# Mutating an antibody Fv against a HicA family toxin

The target is a type II toxin-antitoxin system HicA family toxin from a Deltaproteobacteria bacterium.

Target sequence: MARLTTSHAEKIAAKLGITPEKGRKHERVYIRWAGKIIASYGLRRGSRELSHDYVVSQIFITIRQAMDLARCPTSRDEYFETLRMHGHIPRE

Starting heavy (HC) and light (LC) variable domains, each numbered sequentially: VH: EVQLVESGGGLVKPGGSLRLSCAASGFTFSEDQMNWVRQAPGKGLEWVGRIREKPISNPTDYAAPVKGRFTISRDDSKNTLYLQMNSLKSEDTAVYYCTTPPQPDDDGGGKQYWGQGTLVTVSS VL: QSVLTQPPSVSGAPGQRVTISCTGSSSKKGLGDVVYWYQQLPGTAPKLIIYGNNNRPSGVPDRFSASKSGPSASLAITGLQAEDEADYYCQSYDLRPSYSEVFGTGTKVTVL

The predicted pose of the binder on its target:
Amino acid sequence: MARLTTSHAEKIAAKLGITPEKGRKHERVYIRWAGKIIASYGLRRGSRELSHDYVVSQIFITIRQAMDLARCPTSRDEYFETLRMHGHIPRE
Amino acid sequence: EVQLVESGGGLVKPGGSLRLSCAASGFTFSEDQMNWVRQAPGKGLEWVGRIREKPISNPTDYAAPVKGRFTISRDDSKNTLYLQMNSLKSEDTAVYYCTTPPQPDDDGGGKQYWGQGTLVTVSS
Amino acid sequence: QSVLTQPPSVSGAPGQRVTISCTGSSSKKGLGDVVYWYQQLPGTAPKLIIYGNNNRPSGVPDRFSASKSGPSASLAITGLQAEDEADYYCQSYDLRPSYSEVFGTGTKVTVL
């Protein structure tokens, strides 16, 4: 029953130190590594709280990992390590 | 109004090649992931693959049965998605749909767009 | 490749409730975290009716609902109507070793 909300999607951007940018329809969060955009997701706001579960496939993590990133226990560095382990950024 | 229109389907012999196109309009194509989904006649839906948006340099992912034989590409200047199919097999016979990913809509619903599909028949 | 198993068919009289299960190929590790549901009317492209486990797109009647519990997901249709006669598919995804999506085997709903 885990569910990612607008609030979680906003907190993920904040945890990563990213200010959402104006896209053509919606704000977008661009995740950068070594100056390159490696992931992005749409941040949607509406008249009611919206599901953002789709975000997890766009940033390469599980819903649990996204919740942990949004709330507290997962740091920015731990998120990038997950991406490195999964081949989305270069290994050292 | 969002439209997705597939084309390029037809009859091809096993081992042959075919290129499908999906013309997109009514949204910012370059900022969205795009997918290919197929459905064999009388059968269920099967994911074929996806191509990610331009800002992350268009990485692709493929279903196991097509990996190495199919290539997804896009031309954002023409708002067109492509599926290059090589080494075709009879089990590739299907209607091929292009789709956007399911996403929430500002009005509190979800949105996903599908084309009407194009038929590919692989037959000797 | 992952497989999502659905019953081949379910049926009900008008006004009844029907449910459609969606279960992963391995017992406890089948579904990914997020499940989508699609309705496909005869001769048409599929239509998204549930996203993000339990959210309805605009225009989808509230008699459609869904839930997910562990390795299983369920779509429920209450107040069954003739126009609900269609094929229904669940969909989920895997992130490792590489990204992939998987549709369920499909369920034909018949209104008696």

All structures and effects on binding described here are computed predictions, not measurements.

## Trial 1: HC G108S + LC V34G

This pair ranks worse than the starting design, the initial baseline. LC Val34 in CDR-L1 packs against the target's helical Asp53 and Ile63, while HC Gly108 in CDR-H3 only grazes target Leu50. The variant cannot be placed reliably. Losing the valine's packing is a plausible cause, but the serine may contribute.

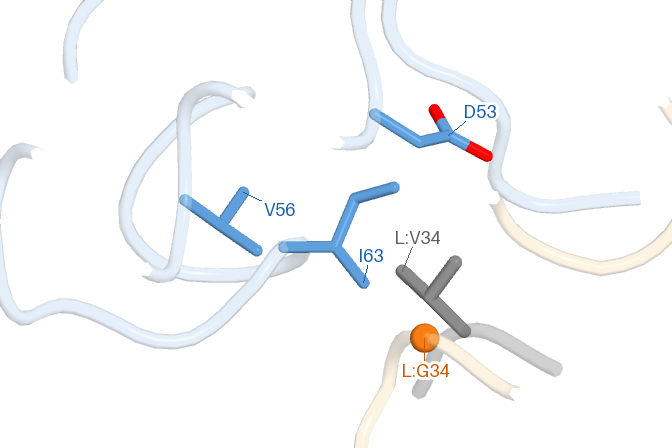
LC V34G beside Asp53, Val56 and Ile63, with the old side chain gray, the new one orange and target residues blue. Throughout, dashed lines are the polar contacts of just the one model drawn; the text follows the consensus of the predictions, so the two can differ.

## Trial 2: HC I56Q

Predicted affinity falls. HC Ile56 in CDR-H2 rests on the target strand formed by Ile37, Ile38 and Ala39, and with glutamine the binding mode becomes uncertain. A flexible, polar side chain probably covers this largely nonpolar patch poorly.

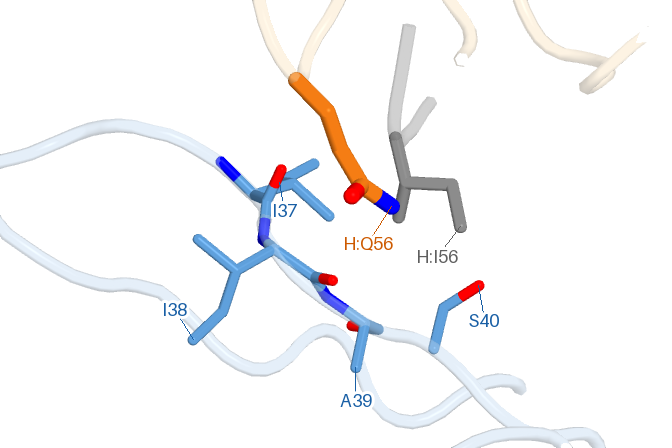
HC I56Q with target Ile37, Ile38, Ala39 and Ser40.

## Trial 3: HC I56H

Histidine ranks better and enters the baseline. It keeps the packing on target Ile37 and Ala39, gives up Ile38, and both packs against and hydrogen-bonds to Ser40. Unlike glutamine, it offers a flat ring along with its polar atoms, which may explain the difference.

The pose also shifts. HC Thr28 gains a hydrogen bond to target Arg24, and LC Val34 reaches target Tyr54. In exchange, HC Glu53 loses its bonds to target Arg28 and Ser40, HC Pro104 loses its backbone hydrogen bond to target Arg44, and HC Lys111 approaches the like-charged target Lys25.

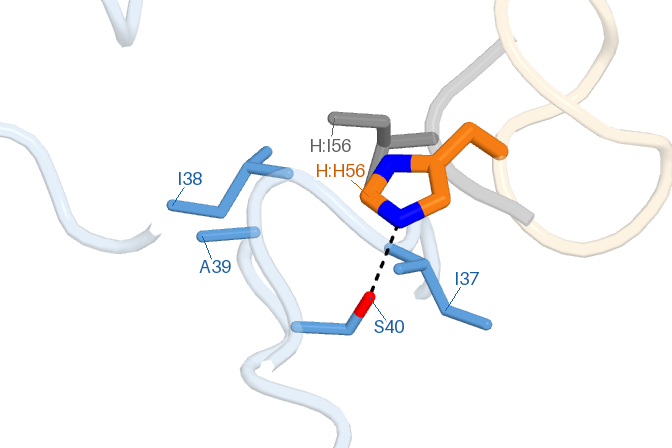
HC I56H with target Ile37, Ile38, Ala39 and Ser40.

## Trial 4: HC D105E + D107H

Predicted binding is much weaker. Both CDR-H3 aspartates make only marginal contact in the baseline, Asp105 with target His26 and Arg44, and Asp107 with target Leu50. The variant has no dependable placement, and these light contacts do not explain so large a drop.

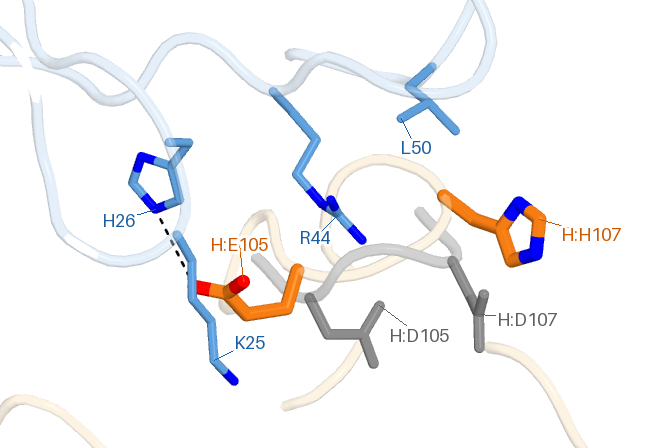
HC D105E + D107H with target Lys25, His26, Arg44 and Leu50.

## Trial 5: HC D105Q

This mutation is computed to be unfavorable, and the complex is poorly defined. It removes a negative charge near target His26 and Arg44. That could cost some attraction in this background, although the aspartate only brushes them.

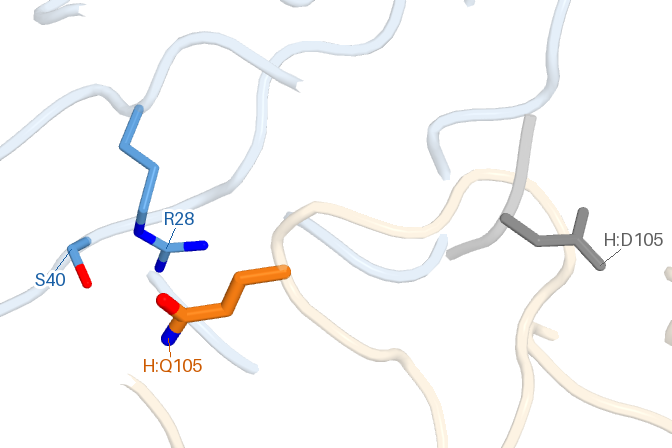
HC D105Q laid onto the baseline pose, with target Arg28 and Ser40.

## Trial 6: HC G109Q + LC D33F

The pair is far inferior by the score and yields no trustworthy pose. HC Gly109 merely skims target Arg44, but LC Asp33 in CDR-L1 packs against target Thr62 and Ile63 and hydrogen-bonds to the Ile63 backbone. A phenylalanine side chain cannot make that bond, a possible cause that cannot be separated from the glutamine's effect.

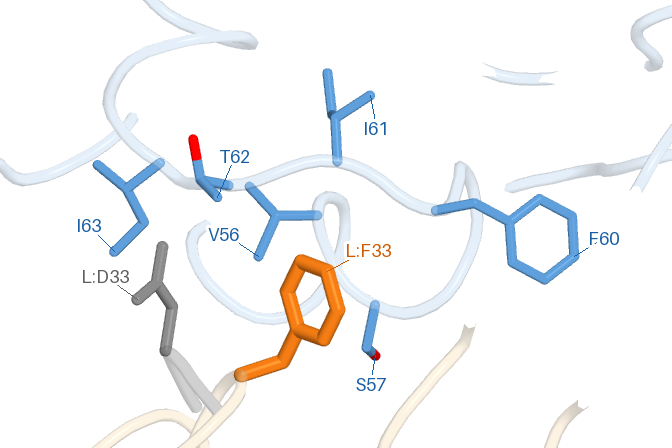
LC D33F laid onto the baseline pose, with target residues including Phe60, Ile61, Thr62 and Ile63.

## Trial 7: LC N53E

Predicted affinity falls sharply. LC Asn53 in CDR-L2 hydrogen-bonds to target Asp53, and the variant finds no clear binding mode. Glutamate cannot normally donate a hydrogen bond and would put one negative charge beside another, which likely explains the loss.

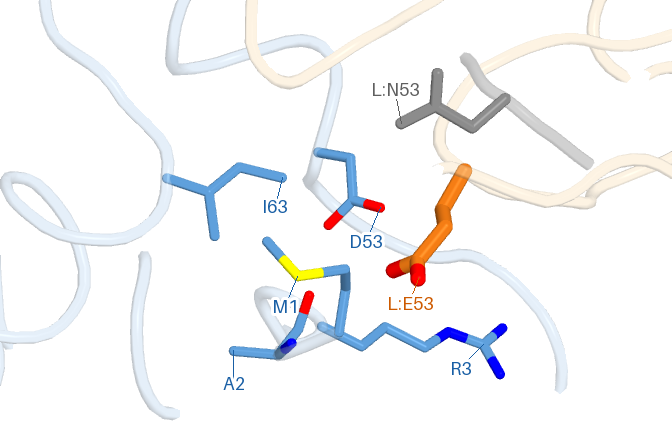
LC N53E with target residues including Arg3, Asp53 and Ile63.

## Trial 8: HC F27D + LC N55H

The variant ranks about the same, so the baseline stays. HC Phe27 in CDR-H1 has no consistent target contact, whereas Asp27 makes a backbone hydrogen bond to target Lys25. In CDR-L2, LC His55 packs against target Arg3, which the asparagine only grazes.

As the pose shifts, HC Glu31 bonds to the backbone of target Arg24 and Lys25. However, the HC Thr28 bond to Arg24 and the LC Val34 contact with target Tyr54 disappear. Gains and losses seem to cancel.

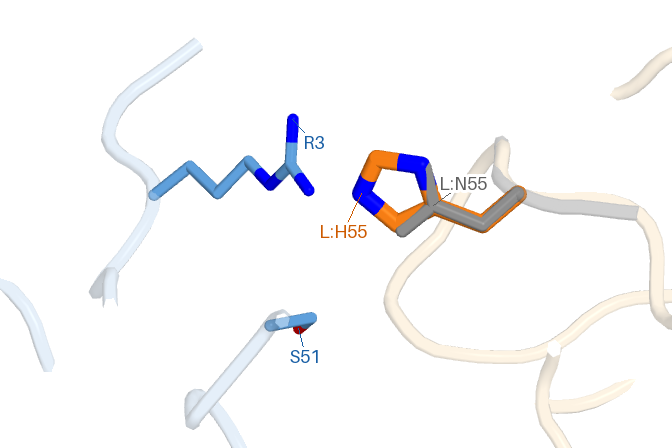
LC N55H with target Arg3 and Ser51, the old binder laid onto the new pose.

## Trial 9: HC D106V

Valine ranks much worse and leaves the pose unresolved. HC Asp106 makes only faint contact with target His26, too little to explain the result. The loss of negative charge near the target's basic Arg24–His26 loop may matter, as may an altered CDR-H3 shape.

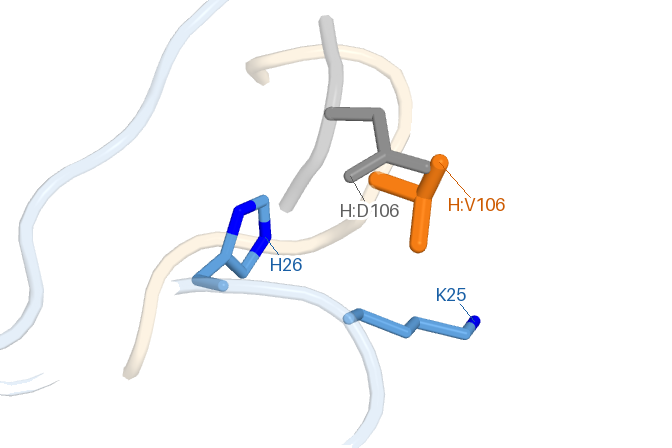
HC D106V laid onto the baseline pose, with target Lys25 and His26.

## Trial 10: HC G109D

Predicted affinity is essentially unchanged, and the mutation is not kept. The glycine's slight contact with target Arg44 gives way to an aspartate with no lasting partner. HC Lys111 leaves target Lys25, but LC Tyr51 loses its packing on target Tyr54. Position 109 can evidently accept a side chain, which casts some suspicion on LC D33F in trial 6.

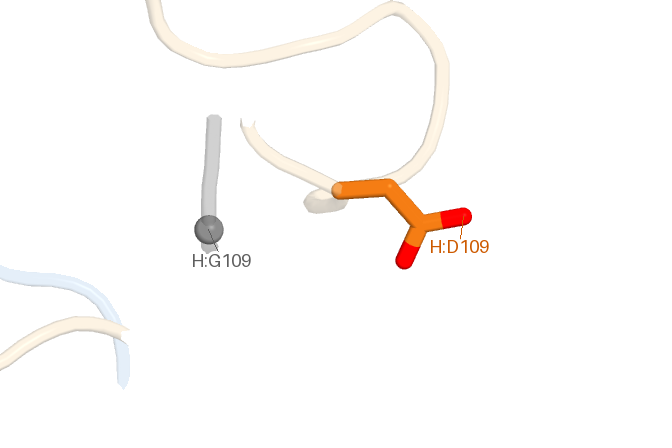
HC G109D, the old binder laid onto the new pose, with no target residue close enough to draw.

## Trial 11: LC Y93W

Tryptophan is computed to be strongly unfavorable. LC Tyr93 in CDR-L3 lies against Ser57 on a target helix, and the variant cannot be positioned with any certainty. The larger ring system may not fit there.

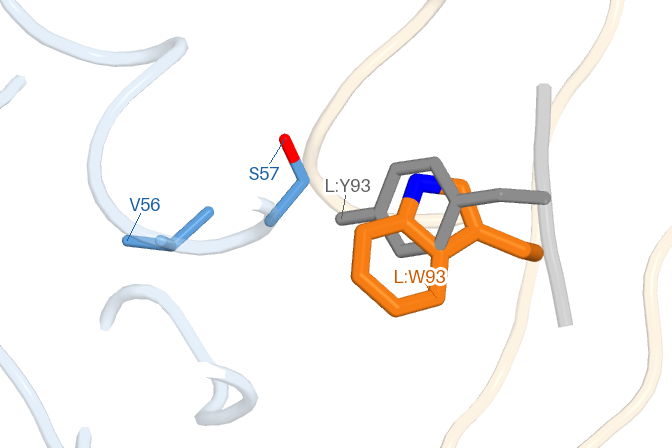
LC Y93W with target Val56 and Ser57.

## Trial 12: HC T28W + P55W

With two tryptophans, predicted binding is far weaker and no clear pose emerges. HC Thr28 in CDR-H1 hydrogen-bonds to target Arg24, and HC Pro55 in CDR-H2 packs against target Tyr30. Either bulky replacement could disrupt its contact, and removing proline may also loosen the loop.

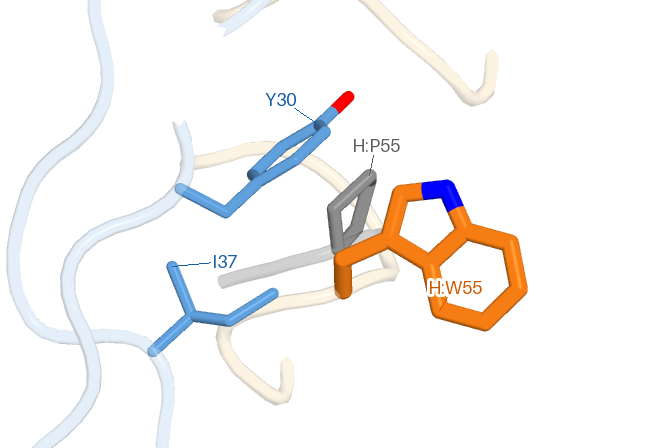
HC P55W laid onto the baseline pose, with target Tyr30 and Ile37.

## Trial 13: HC D105Q + LC Y99L

This pair is far superior by the score and joins HC I56H in the baseline. LC Tyr99 in CDR-L3 has no stable target contact, but Leu99 packs against target Phe60, a natural hydrophobic partner. HC Gln105, like the aspartate, only brushes target His26 and Arg44.

LC Leu95 gains packing on target Ile61, and HC Gln103 on target Tyr54. HC Pro104 leaves target Arg44 and Tyr54, and HC Lys111 moves away from target Lys25. Because D105Q alone ranks worse on the same background, the gain probably comes from the leucine, by itself or together with the glutamine.

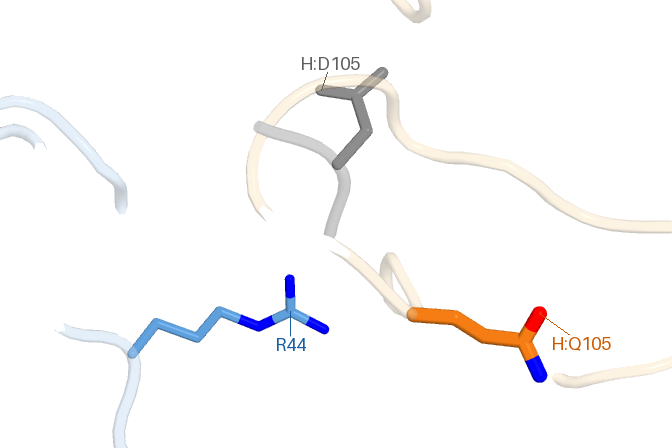
HC D105Q with target Arg44, the old binder laid onto the new pose.

## Trial 14: LC S98R

Predicted affinity rises, and the baseline takes on the arginine. LC Ser98 in CDR-L3 scarcely reaches target His88. Arg98 makes a backbone-to-backbone hydrogen bond with target His86, bonds to the Gly87 backbone, and packs against Gly87 and His88. A long hydrogen-bond donor appears to suit the exposed backbone at the end of this helix.

LC Leu95 also picks up target Thr62, while LC Asp33 loses it and HC Thr28 stops packing on target Arg24.

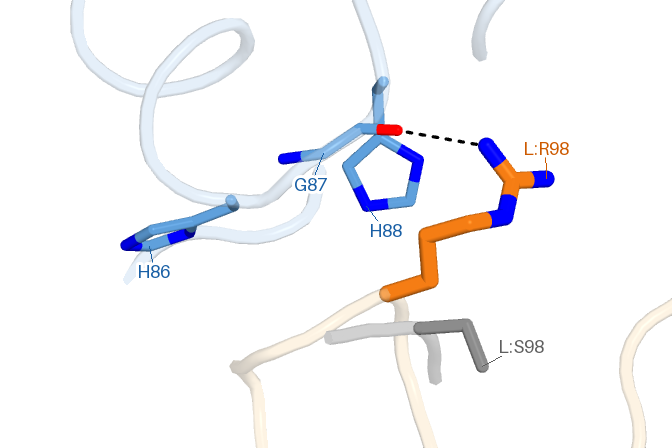
LC S98R with target His86, Gly87 and His88.

## Trial 15: LC D33N + L99Y

The combination ranks far worse, with an indeterminate pose. Restoring tyrosine removes the leucine that packs against target Ser57 and Phe60. Asparagine removes the charge from Asp33, which bonds to the target's Ile63 backbone. The result fits a preference for Leu99, but either mutation could be responsible.

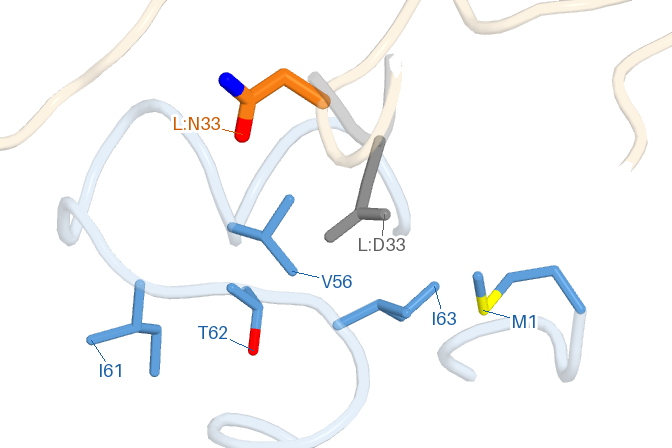
LC D33N laid onto the baseline pose, with target residues including Ile61, Thr62 and Ile63.

## Trial 16: LC Y93P + R98H

Predicted binding weakens greatly. LC Pro93 keeps only a trace of the tyrosine's contact with target Ser57, and LC His98 just grazes target His86, losing the arginine's hydrogen bonds.

In the shifted pose, LC Leu95 and Pro97 make new contacts around target Gly87 and His88. These apparently do not compensate, particularly as LC Leu99 leaves target Phe60 and HC Gln103 leaves target Tyr54.

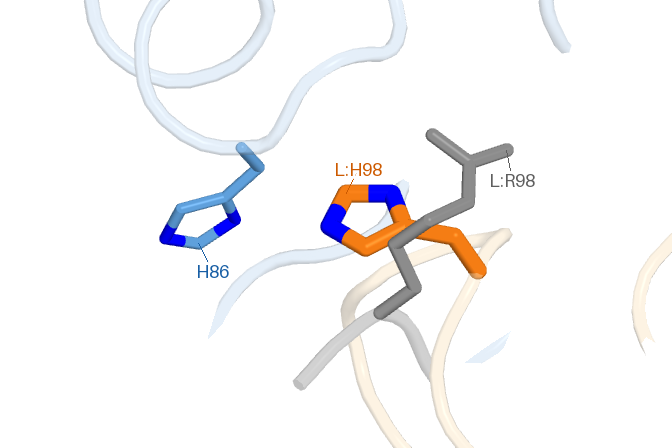
LC R98H with target His86, the old binder laid onto the new pose.

## The final design

The best design comes from trial 14 and carries HC I56H + D105Q and LC S98R + Y99L. It ranks far better than the start, and its interface is predicted with confidence.

Final sequences: VH: EVQLVESGGGLVKPGGSLRLSCAASGFTFSEDQMNWVRQAPGKGLEWVGRIREKPHSNPTDYAAPVKGRFTISRDDSKNTLYLQMNSLKSEDTAVYYCTTPPQPQDDGGGKQYWGQGTLVTVSS VL: QSVLTQPPSVSGAPGQRVTISCTGSSSKKGLGDVVYWYQQLPGTAPKLIIYGNNNRPSGVPDRFSASKSGPSASLAITGLQAEDEADYYCQSYDLRPRLSEVFGTGTKVTVL

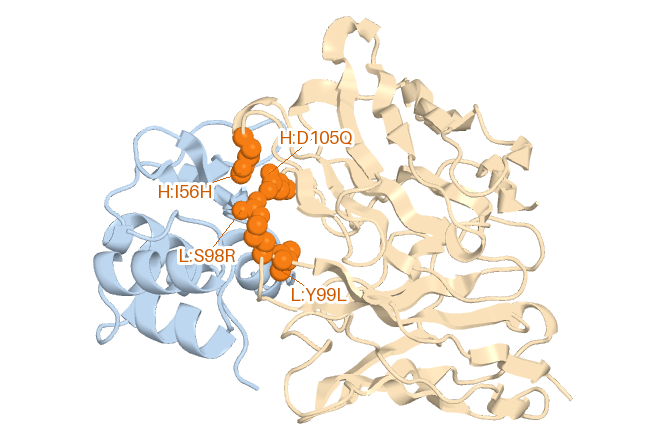
The whole final complex, with the target pale blue, the binder pale orange and the side chains that differ from the start as orange spheres.

## What this target wants from a binder

On the light chain, the predictions favor hydrophobic packing on the target's Ser57 and Phe60–Thr62 surface. LC Leu95 and Leu99 supply it, with Tyr93 also resting on Ser57. They also favor hydrogen bonds to the target backbone, from LC Arg98 at His86 and Gly87 and from LC Asp33 at Ile63.

On the heavy chain, the favored residue at position 56 is histidine, whose ring packs on the target's Ile37–Ser40 strand and bonds to Ser40. Acidic residues face the basic loop: in the final model, HC Asp32 and Asp106 form salt bridges with target Arg24, and HC Asp107 forms one with target Lys25. In that model HC Gln105 bonds to target Arg28, and HC Gln103 packs on target Tyr54. The CDR-H3 charge pairs are not evident in the earlier baselines, so they are less certain.

The predictions argue against glutamate at LC 53 opposite target Asp53, tryptophan at LC 93, glutamine at HC 56 and valine at HC 106. Replacing LC Asp33 or Val34, or HC Thr28, Pro55 or Asp107, also looks risky, although those mutations are tested only in pairs.